# Nanobody substitutions against hydroxymethylpyrimidine/phosphomethylpyrimidine kinase

The starting design is a 116-residue nanobody (VHH) set against a loop-rich surface of hydroxymethylpyrimidine/phosphomethylpyrimidine kinase. All structures and binding outcomes here are computed, and none is measured. Numbering runs sequentially along each chain and follows no antibody scheme.

Target sequence: MIKKALTIAGSDSGGGAGIQTDLKTFENTGVFGMSAITAVTAQNTLGVTAIHYIPAPVVAAQIDAVLSDLGADAVKIGMLGNAEIAATVAAKLREYRLEKVVLDPVMVATSGDLLLEENAVAVVREKLIPLALIITPNKHEAELLAGMKISGLETAREAARRIHHLGAKGVLLKGGHFQGDTAIDLYYDGAVFHEFAKPRIATRNQHGTGCTLAAAVAAYLCFDLPPVEAIARAKDYVWQRLQAASRHRLGAGSGPICLPMQSHHP

Starting design: EVKLVESGGGLVQPGGSLRLSCAASGSVSNFDFMGWYRQTPGKQRDLVADILIDGDPDYGDSVKGRFTISRDNTKNTVYLQMNSLKPEDTAVYYCYGFDEPDLGYWGQGTQVTVSS

Folding the sequences together gives this model.
Amino acid sequence: MIKKALTIAGSDSGGGAGIQTDLKTFENTGVFGMSAITAVTAQNTLGVTAIHYIPAPVVAAQIDAVLSDLGADAVKIGMLGNAEIAATVAAKLREYRLEKVVLDPVMVATSGDLLLEENAVAVVREKLIPLALIITPNKHEAELLAGMKISGLETAREAARRIHHLGAKGVLLKGGHFQGDTAIDLYYDGAVFHEFAKPRIATRNQHGTGCTLAAAVAAYLCFDLPPVEAIARAKDYVWQRLQAASRHRLGAGSGPICLPMQSHHP
Amino acid sequence: EVKLVESGGGLVQPGGSLRLSCAASGSVSNFDFMGWYRQTPGKQRDLVADILIDGDPDYGDSVKGRFTISRDNTKNTVYLQMNSLKPEDTAVYYCYGFDEPDLGYWGQGTQVTVSS
Repeated sequence: MIKKALTIAGSDSGGGAGIQTDLKTFENTGVFGMSAITAVTAQNTLGVTAIHYIPAPVVAAQIDAVLSDLGADAVKIGMLGNAEIAATVAAKLREYRLEKVVLDPVMVATSGDLLLEENAVAVVREKLIPLALIITPNKHEAELLAGMKISGLETAREAARRIHHLGAKGVLLKGGHFQGDTAIDLYYDGAVFHEFAKPRIATRNQHGTGCTLAAAVAAYLCFDLPPVEAIARAKDYVWQRLQAASRHRLGAGSGPICLPMQSHHP
Repeated sequence: EVKLVESGGGLVQPGGSLRLSCAASGSVSNFDFMGWYRQTPGKQRDLVADILIDGDPDYGDSVKGRFTISRDNTKNTVYLQMNSLKPEDTAVYYCYGFDEPDLGYWGQGTQVTVSS
């Protein structure tokens, strides 16, 4: 049975994040990838120079085109851009009764550029978080959603509980530095906390790490894995991509993690 | 709140030297990489130099051999030693830091002017 995943996210012209890395991730994990584009960004390894939001009826039409014919075993949600698009996506998730939803609550680009309008944060909190099987905020996103600062592991756990209370079935808080230079990702399933740690890799190619993680979680959920196992495999996948990419430089800024595989290279 | 604060810019004669520094505050860990970019009016930002958390540096072609980047992870600070300065090095120099997952930060910039 061919497994299928839909990414609802922005387009990154530089190829390192957005639907580009999502589709590469689906392909590399053995899942048929499909997309609904929410915004077009003029973006490279240095930043975002232009954004064009797709009209909400066209975002809806893309979702309808995919789900009415092909369907999807899981959905990854990335950049939404504005409140109208966020509300439209929420309505479509309900209409098609999608259950395996991974919400990456993207608010800021790798470059530091704001990607989600302030009024859209309320829509994400109220309409999308309750539909998420797993939400994958980074520290900054978690602080905004939870309404608190995160300064260590205990405050990270409290933020995860608050976000879970907003309605998400599980919260994967991407930690960087909860304890100095130690990076711990924290998953709260509503009852138990799970911690995931990987060795830090010195690399210039880190663009799209968050997008790739969320897409990989969605891909592994397509195979009916429990969330904890899907997350563990997604972390392994991202770590392997970071390690493989670390040997190369692509662009003058933060390069992508999903570089081509060389089948003839020993 | 993470902030990057540059210092050390100014006016210098051709052949002279300057040392830029950029201190990060508000972060509980070191950036995965830090670096310097420069921009002249009407042009794109160019890579000057960057340095990984393990100290591995890289340089733009136009500054290789003249500039040296270093970092002090105990102070979360990056430095750029600029020697043999030329008029074409005149630009606003921006500090950049990247922290996983997908969080990049820019400083406000510091002016370097090389003229007689």

In the binder's CDR1, Asn30 and Asp32 engage target Arg200. In CDR2, Asp50, Asp56 and Asp58 share salt bridges to target Arg204 and Arg249, while Leu52 and Ile53 rest against target Ala202. CDR3 reaches target Thr110 and Gln206, and its Asp102 hydrogen-bonds to the target backbone from Gly208 to Gly210. Framework Tyr37 meets target Leu46 and Ala252.

Each step modifies the best design so far, called the parent, and is compared with it.

## Step 1: F33W

Predicted affinity after F33W stands about level with the parent's. In CDR1, Phe33 lies against target Arg204 and Ser254. Tryptophan keeps both and extends to target Gly253, but the larger ring brings no evident benefit. Phe33 stays.

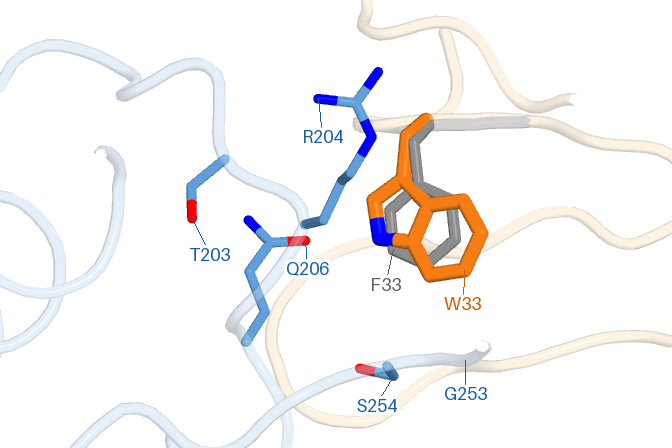
F33W near target Arg204, Gly253 and Ser254, with the old side chain gray, the new one orange and target residues blue. Each close-up shows one of several predicted models, with close polar atoms joined by dashes; the text follows the consensus of the predictions, so the two can differ.

## Step 2: V28I

The takeaway for V28I is that modelled binding holds steady. Val28 in CDR1 has no consistent partner, whereas the longer isoleucine reaches target Lys139, Ser151 and Phe178. Binder Asp54 meanwhile loses touch with target Ala202. Added contact does not amount to a net gain, and Val28 is retained.

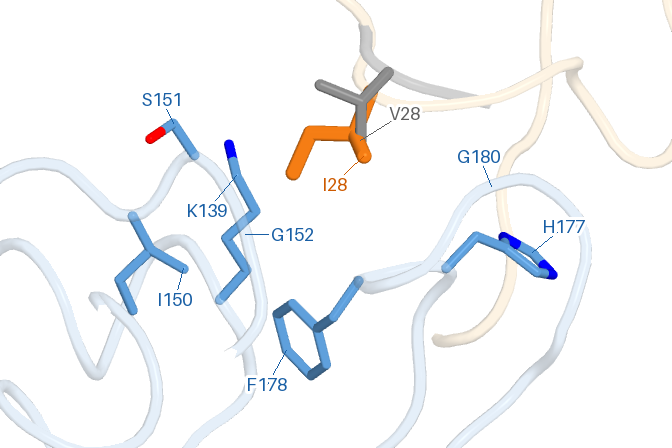
V28I with target Lys139, Ser151 and Phe178.

## Step 3: D50Y

The computed binding outcome for D50Y, relative to the parent, is a large loss. Asp50 in CDR2 forms salt bridges with target Arg204 and Arg249. Tyrosine still touches Arg204 and hydrogen-bonds to it, but the bridges vanish, as does binder Asp56's backbone hydrogen bond to Arg204. A neutral ring probably cannot replace a carboxylate between positive charges. The parent is kept.

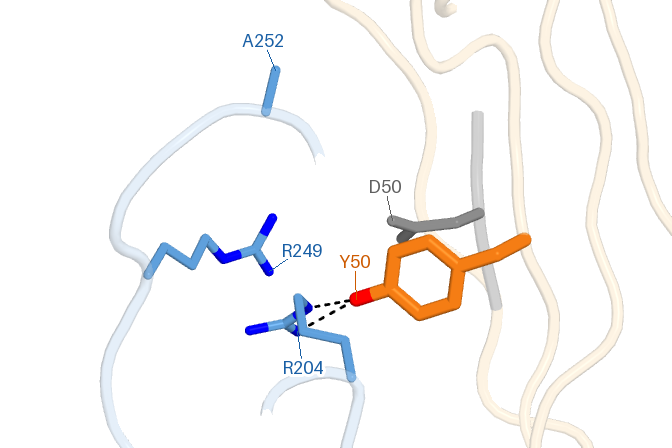
D50Y with target Arg204, Arg249 and Ala252.

## Step 4: I53F and E100D

Predicted affinity after I53F and E100D stands above the parent's. In CDR2, Phe53 keeps isoleucine's contacts with target Arg200 and Ala202 and adds Ile201. In CDR3, Glu100 rests on target Thr209, while the shorter aspartate only skims that area.

The ring may cover the target loop more fully, but the substitutions arrive together, so neither can claim the credit. Both carry forward.

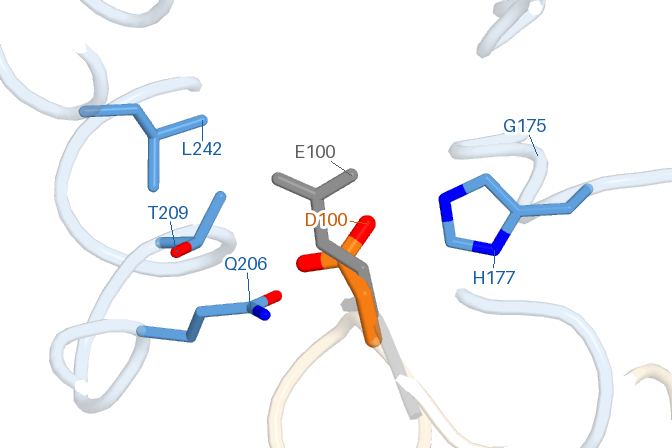
E100D with target His177, Gln206 and Thr209.

## Step 5: D50I and D102A

For D50I with D102A, the takeaway is that predicted binding deteriorates sharply. Ile50 touches target Arg204 but cannot form aspartate's salt bridges. In CDR3, Ala102 gives up hydrogen bonds to the backbone of target Gly208 and Gly210 and merely grazes Thr110.

The nanobody shifts, and its Asn30 and Asp56 lose their bonds to target Arg200 and Arg204, respectively. Stripping carboxylates from separate loops plausibly loosens the whole arrangement. The pair is dropped.

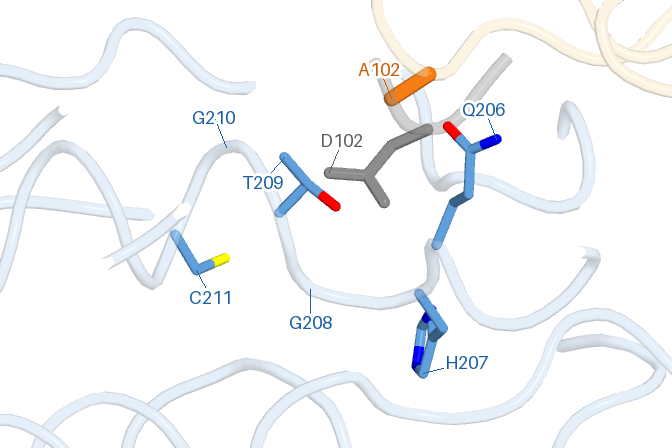
D102A beside the target stretch from Gln206 to Cys211.

## Step 6: F98E

Against the parent, the modelled binding outcome for F98E is a gain. Phe98 in CDR3 leans on target Gln206 and Ser254, and glutamate hydrogen-bonds to both. An amide and a hydroxyl can each donate to a carboxylate, which likely suits them better than a nonpolar ring does. Nearby, binder Asp102 gains contact with target Thr110 and loses its bond to Gly210. This design becomes the parent.

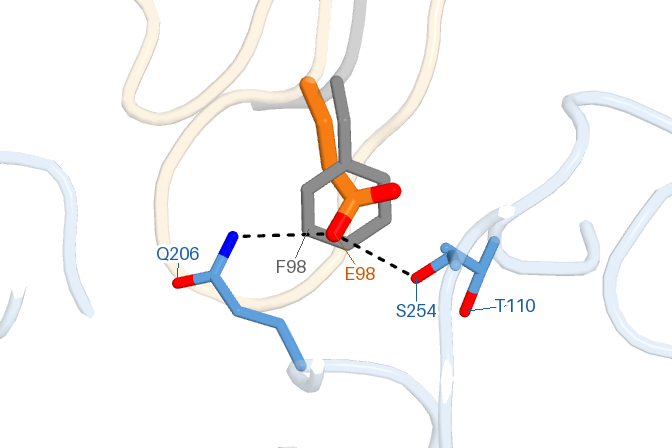
F98E with target Thr110, Gln206 and Ser254.

## Step 7: D56Y

Expected affinity after D56Y falls below the parent's. Asp56 in CDR2 holds target Arg204 through a salt bridge and a backbone hydrogen bond. Tyrosine loses both and settles against target Arg247, which also pairs with binder Asp54. These new contacts apparently fail to repay what is lost at Arg204, so Asp56 stays.

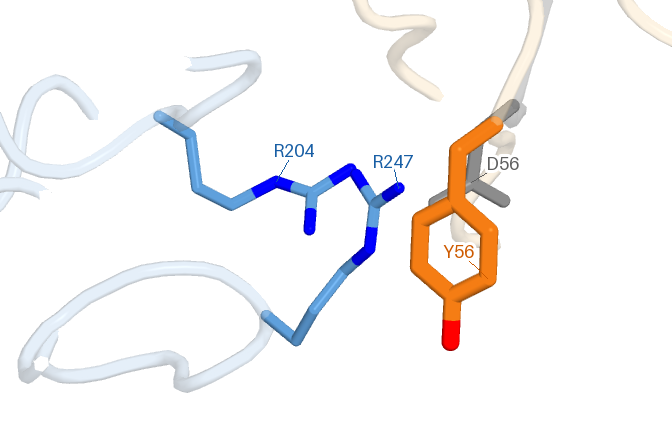
D56Y with target Arg204 and Arg247.

## Step 8: D32I

The takeaway for D32I is that computed binding improves. Asp32 in CDR1 has a salt bridge to target Arg200 and a hydrogen bond to Gln206. Isoleucine gives these up and nestles against target Thr203 and Gln206.

Binder Asp99 now bridges to Arg200 and bonds to Gln206 through its backbone. One reading is that another loop takes over the polar work, leaving position 32 free to supply nonpolar contact. D32I carries forward.

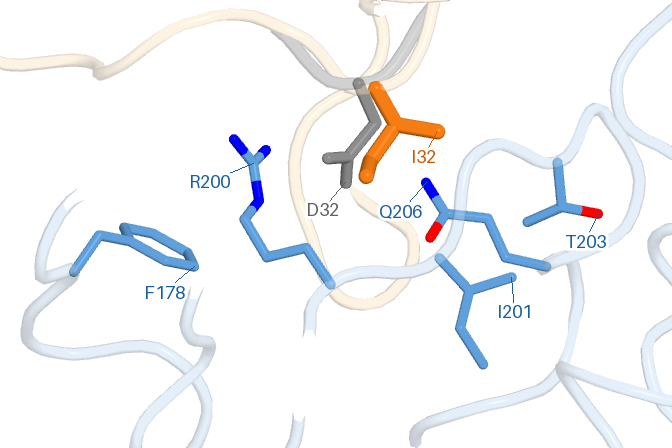
D32I with target Arg200, Thr203 and Gln206.

## Step 9: E98F and D100E

The predicted binding outcome for E98F with D100E is a heavy loss against the parent. Both restore starting residues in CDR3. Phe98 still touches target Thr110 and Gln206 but lacks glutamate's hydrogen bonds to Gln206 and Ser254. Asp100, which in this parent contacts target Phe178 and bridges to Arg200, gives way to a glutamate with only glancing contacts.

Backbone bonds from binder Asp99 and Pro101 to target Gln206 also disappear, suggesting a less well seated loop. Neither reversal is kept.

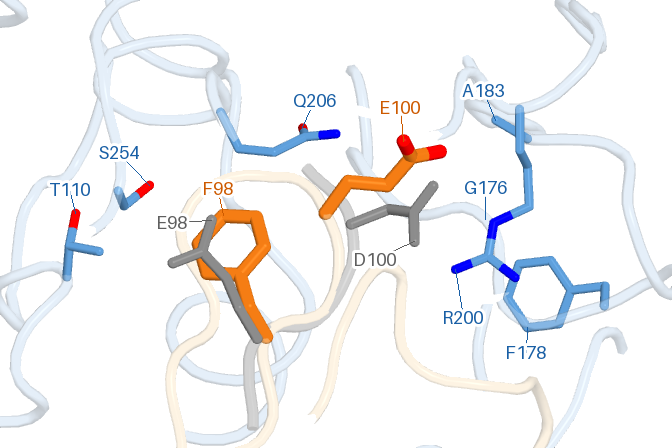
E98F and D100E with target Phe178, Arg200, Gln206 and Ser254.

## Step 10: E98P

Modelled affinity after E98P stands below the parent's. Proline only brushes target Gln206 and Ser254, without glutamate's hydrogen bonds, and binder Asp56 and Asp99 lose their salt bridges. The missing carboxylate is a likely cause, perhaps compounded by proline's constrained backbone. Glu98 remains.

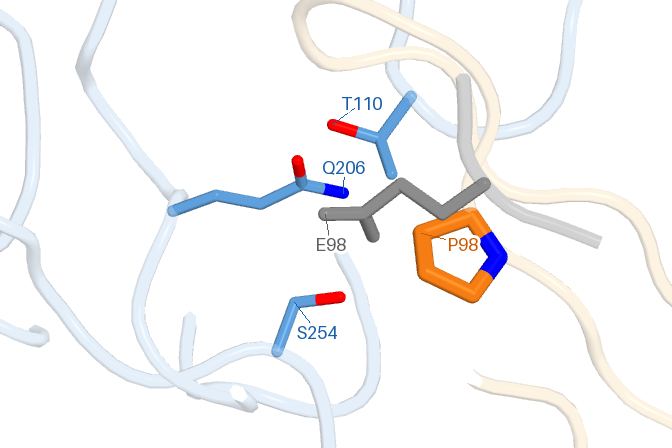
E98P with target Thr110, Gln206 and Ser254.

## Step 11: E98Y and P101I

With E98Y and P101I, the upshot is that predicted binding deteriorates. Tyr98 hydrogen-bonds to the backbone of target Gln206 and His207 but lacks glutamate's bond to Ser254. Pro101 has a backbone bond to target Gln206 and rests on Thr209, whereas isoleucine meets target His140 and Gly175. Removing proline may also relax CDR3, though the effects cannot be separated. The parent stands.

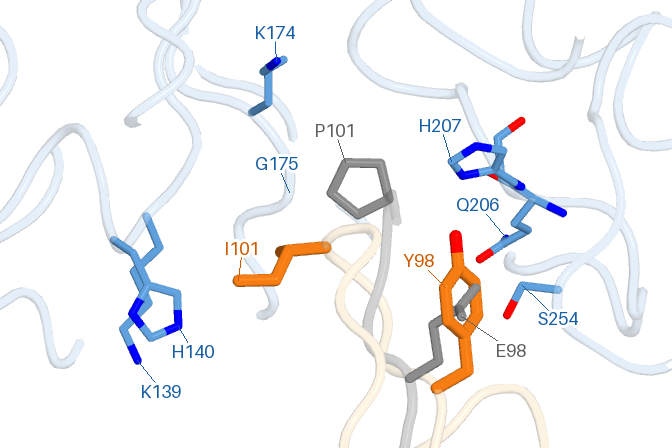
E98Y and P101I with target His140, Gly175, Gln206, His207 and Ser254.

## Step 12: F53Y and E98Y

Compared with the parent, the computed binding outcome for F53Y with E98Y is a large loss. Tyr53 gains a hydrogen bond to the backbone of target Arg200, but of the Arg200 to Ala202 stretch that phenylalanine covers, it lies against only Ala202. Tyr98 touches target Gln206 without glutamate's hydrogen bonds.

Elsewhere, binder Asp50 loses its bridge to target Arg249, and binder Tyr37 its bond to target Ala252. Neither tyrosine is tested alone, so the cause stays unassigned. Both are discarded.

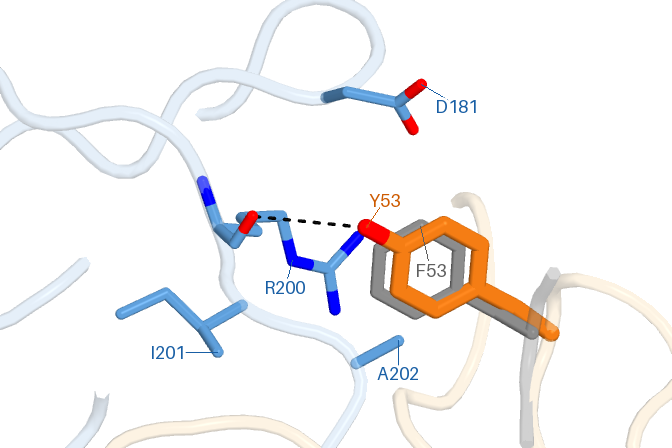
F53Y with target Arg200, Ile201 and Ala202.

## Step 13: I51V

Expected affinity after I51V is roughly level with the parent's. Either side chain at this CDR2 position makes only marginal contact with target Arg204, so trimming a carbon probably changes little that the target encounters. Ile51 stays.

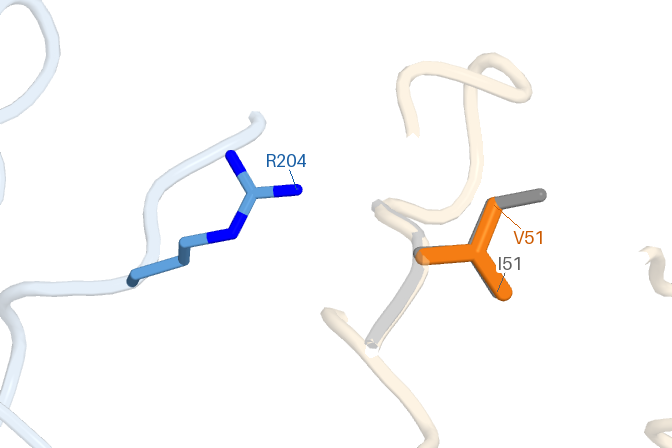
I51V with target Arg204.

## Step 14: P57Q and D102Y

The takeaway for P57Q with D102Y is that modelled binding weakens. Position 57 in CDR2 hardly reaches target Arg204 before or after. Tyr102 finds target Lys174 and Gly175 and hydrogen-bonds to Asp185, but surrenders aspartate's bonds to Thr110 and the Gly208 to Gly210 backbone.

That target stretch leads into a helix, where free backbone NH groups often welcome a carboxylate. This makes D102Y the likelier cause, though it is not isolated. The parent is unchanged.

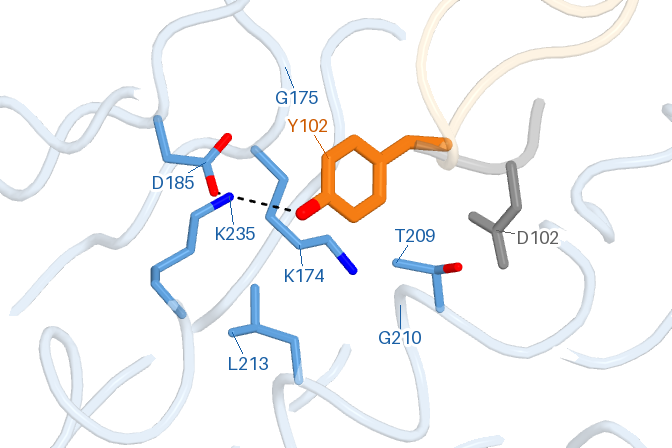
D102Y with target Lys174, Gly175, Asp185, Thr209 and Gly210.

## Step 15: D100V and D102G

For D100V with D102G, the predicted binding outcome is a steep loss from the parent. Val100 keeps contact with target Phe178 but cannot bridge to Arg200. Gly102 has no side chain to offer the target's Gly208 to Gly210 backbone and only skims Ala109 and Thr110. Binder Asp99 also loses its bridge to target Arg200, so CDR3 appears to shed much of its polar anchoring. Both aspartates stay.

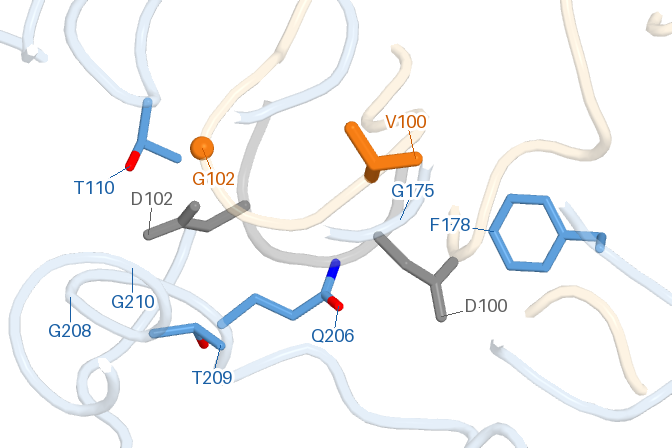
D100V and D102G with target Thr110, Phe178 and Gly208 to Gly210.

## Step 16: I32L and D50M

Computed affinity after I32L and D50M stands far below the parent's. Leu32 retains target Gln206 but misses Thr203. Met50 lies along target Arg204 without the salt bridges to it and Arg249, although binder Asp58 picks up a bridge to Arg204. The result matches the other uncharged replacements of Asp50, but leucine may contribute. Neither is adopted.

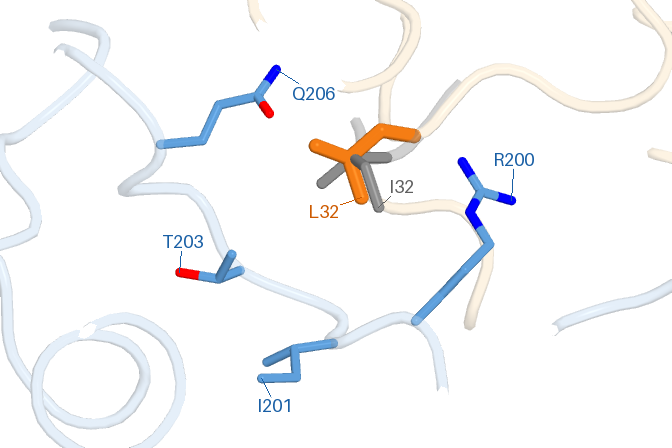
I32L with target Arg200, Thr203 and Gln206.

## Step 17: F33W

The takeaway for F33W, now on the current parent, is that predicted binding holds steady. Tryptophan keeps phenylalanine's contact with target Arg204 and adds Gly253 and Ser254. Losses elsewhere, including binder Asp56's bridge to Arg204, may offset this. As in step 1, Phe33 is retained.

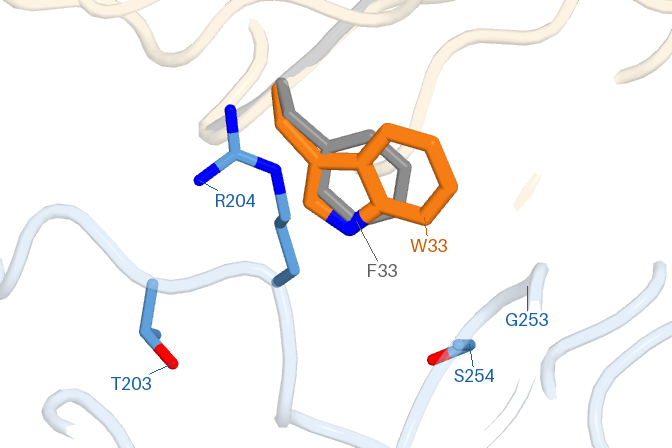
F33W with target Thr203, Arg204, Gly253 and Ser254.

## The final design

The best design is the parent from step 8. It carries D32I, I53F, F98E and E100D, has a confidently modelled interface, and is predicted to bind far better than the start.

Final sequence: EVKLVESGGGLVQPGGSLRLSCAASGSVSNFIFMGWYRQTPGKQRDLVADILFDGDPDYGDSVKGRFTISRDNTKNTVYLQMNSLKPEDTAVYYCYGEDDPDLGYWGQGTQVTVSS

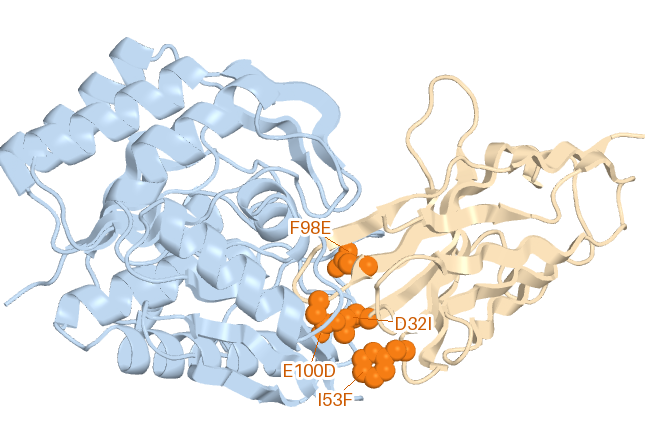
The final complex, with the target pale blue, the binder pale orange and side chains that differ from the start as orange spheres.

## What this target wants from a binder

The predictions favor acidic side chains facing the target's arginines. Binder Asp50 pairs with Arg204 and Arg249, supported by binder Asp56 and Asp58, and every design lacking it fares far worse. Binder Asp99 and Asp100 engage target Arg200.

They also favor carboxylates at the polar sites under CDR3: binder Glu98 for target Gln206 and Ser254, and binder Asp102 for the target's Gly208 to Gly210 backbone. Nonpolar side chains suit binder positions 32 and 53, with isoleucine against target Thr203 and Gln206 and phenylalanine along target Arg200 to Ala202. The evidence for positions 53, 100 and 102 comes only from paired substitutions.

The modelled outcomes argue against uncharged replacements at binder positions 50, 56, 98 and 102, even tyrosines that find new contacts. Extra bulk at 28 or 33 brings no predicted gain. The favored place to give up a charge is position 32, where another binder acid can take over the salt bridge.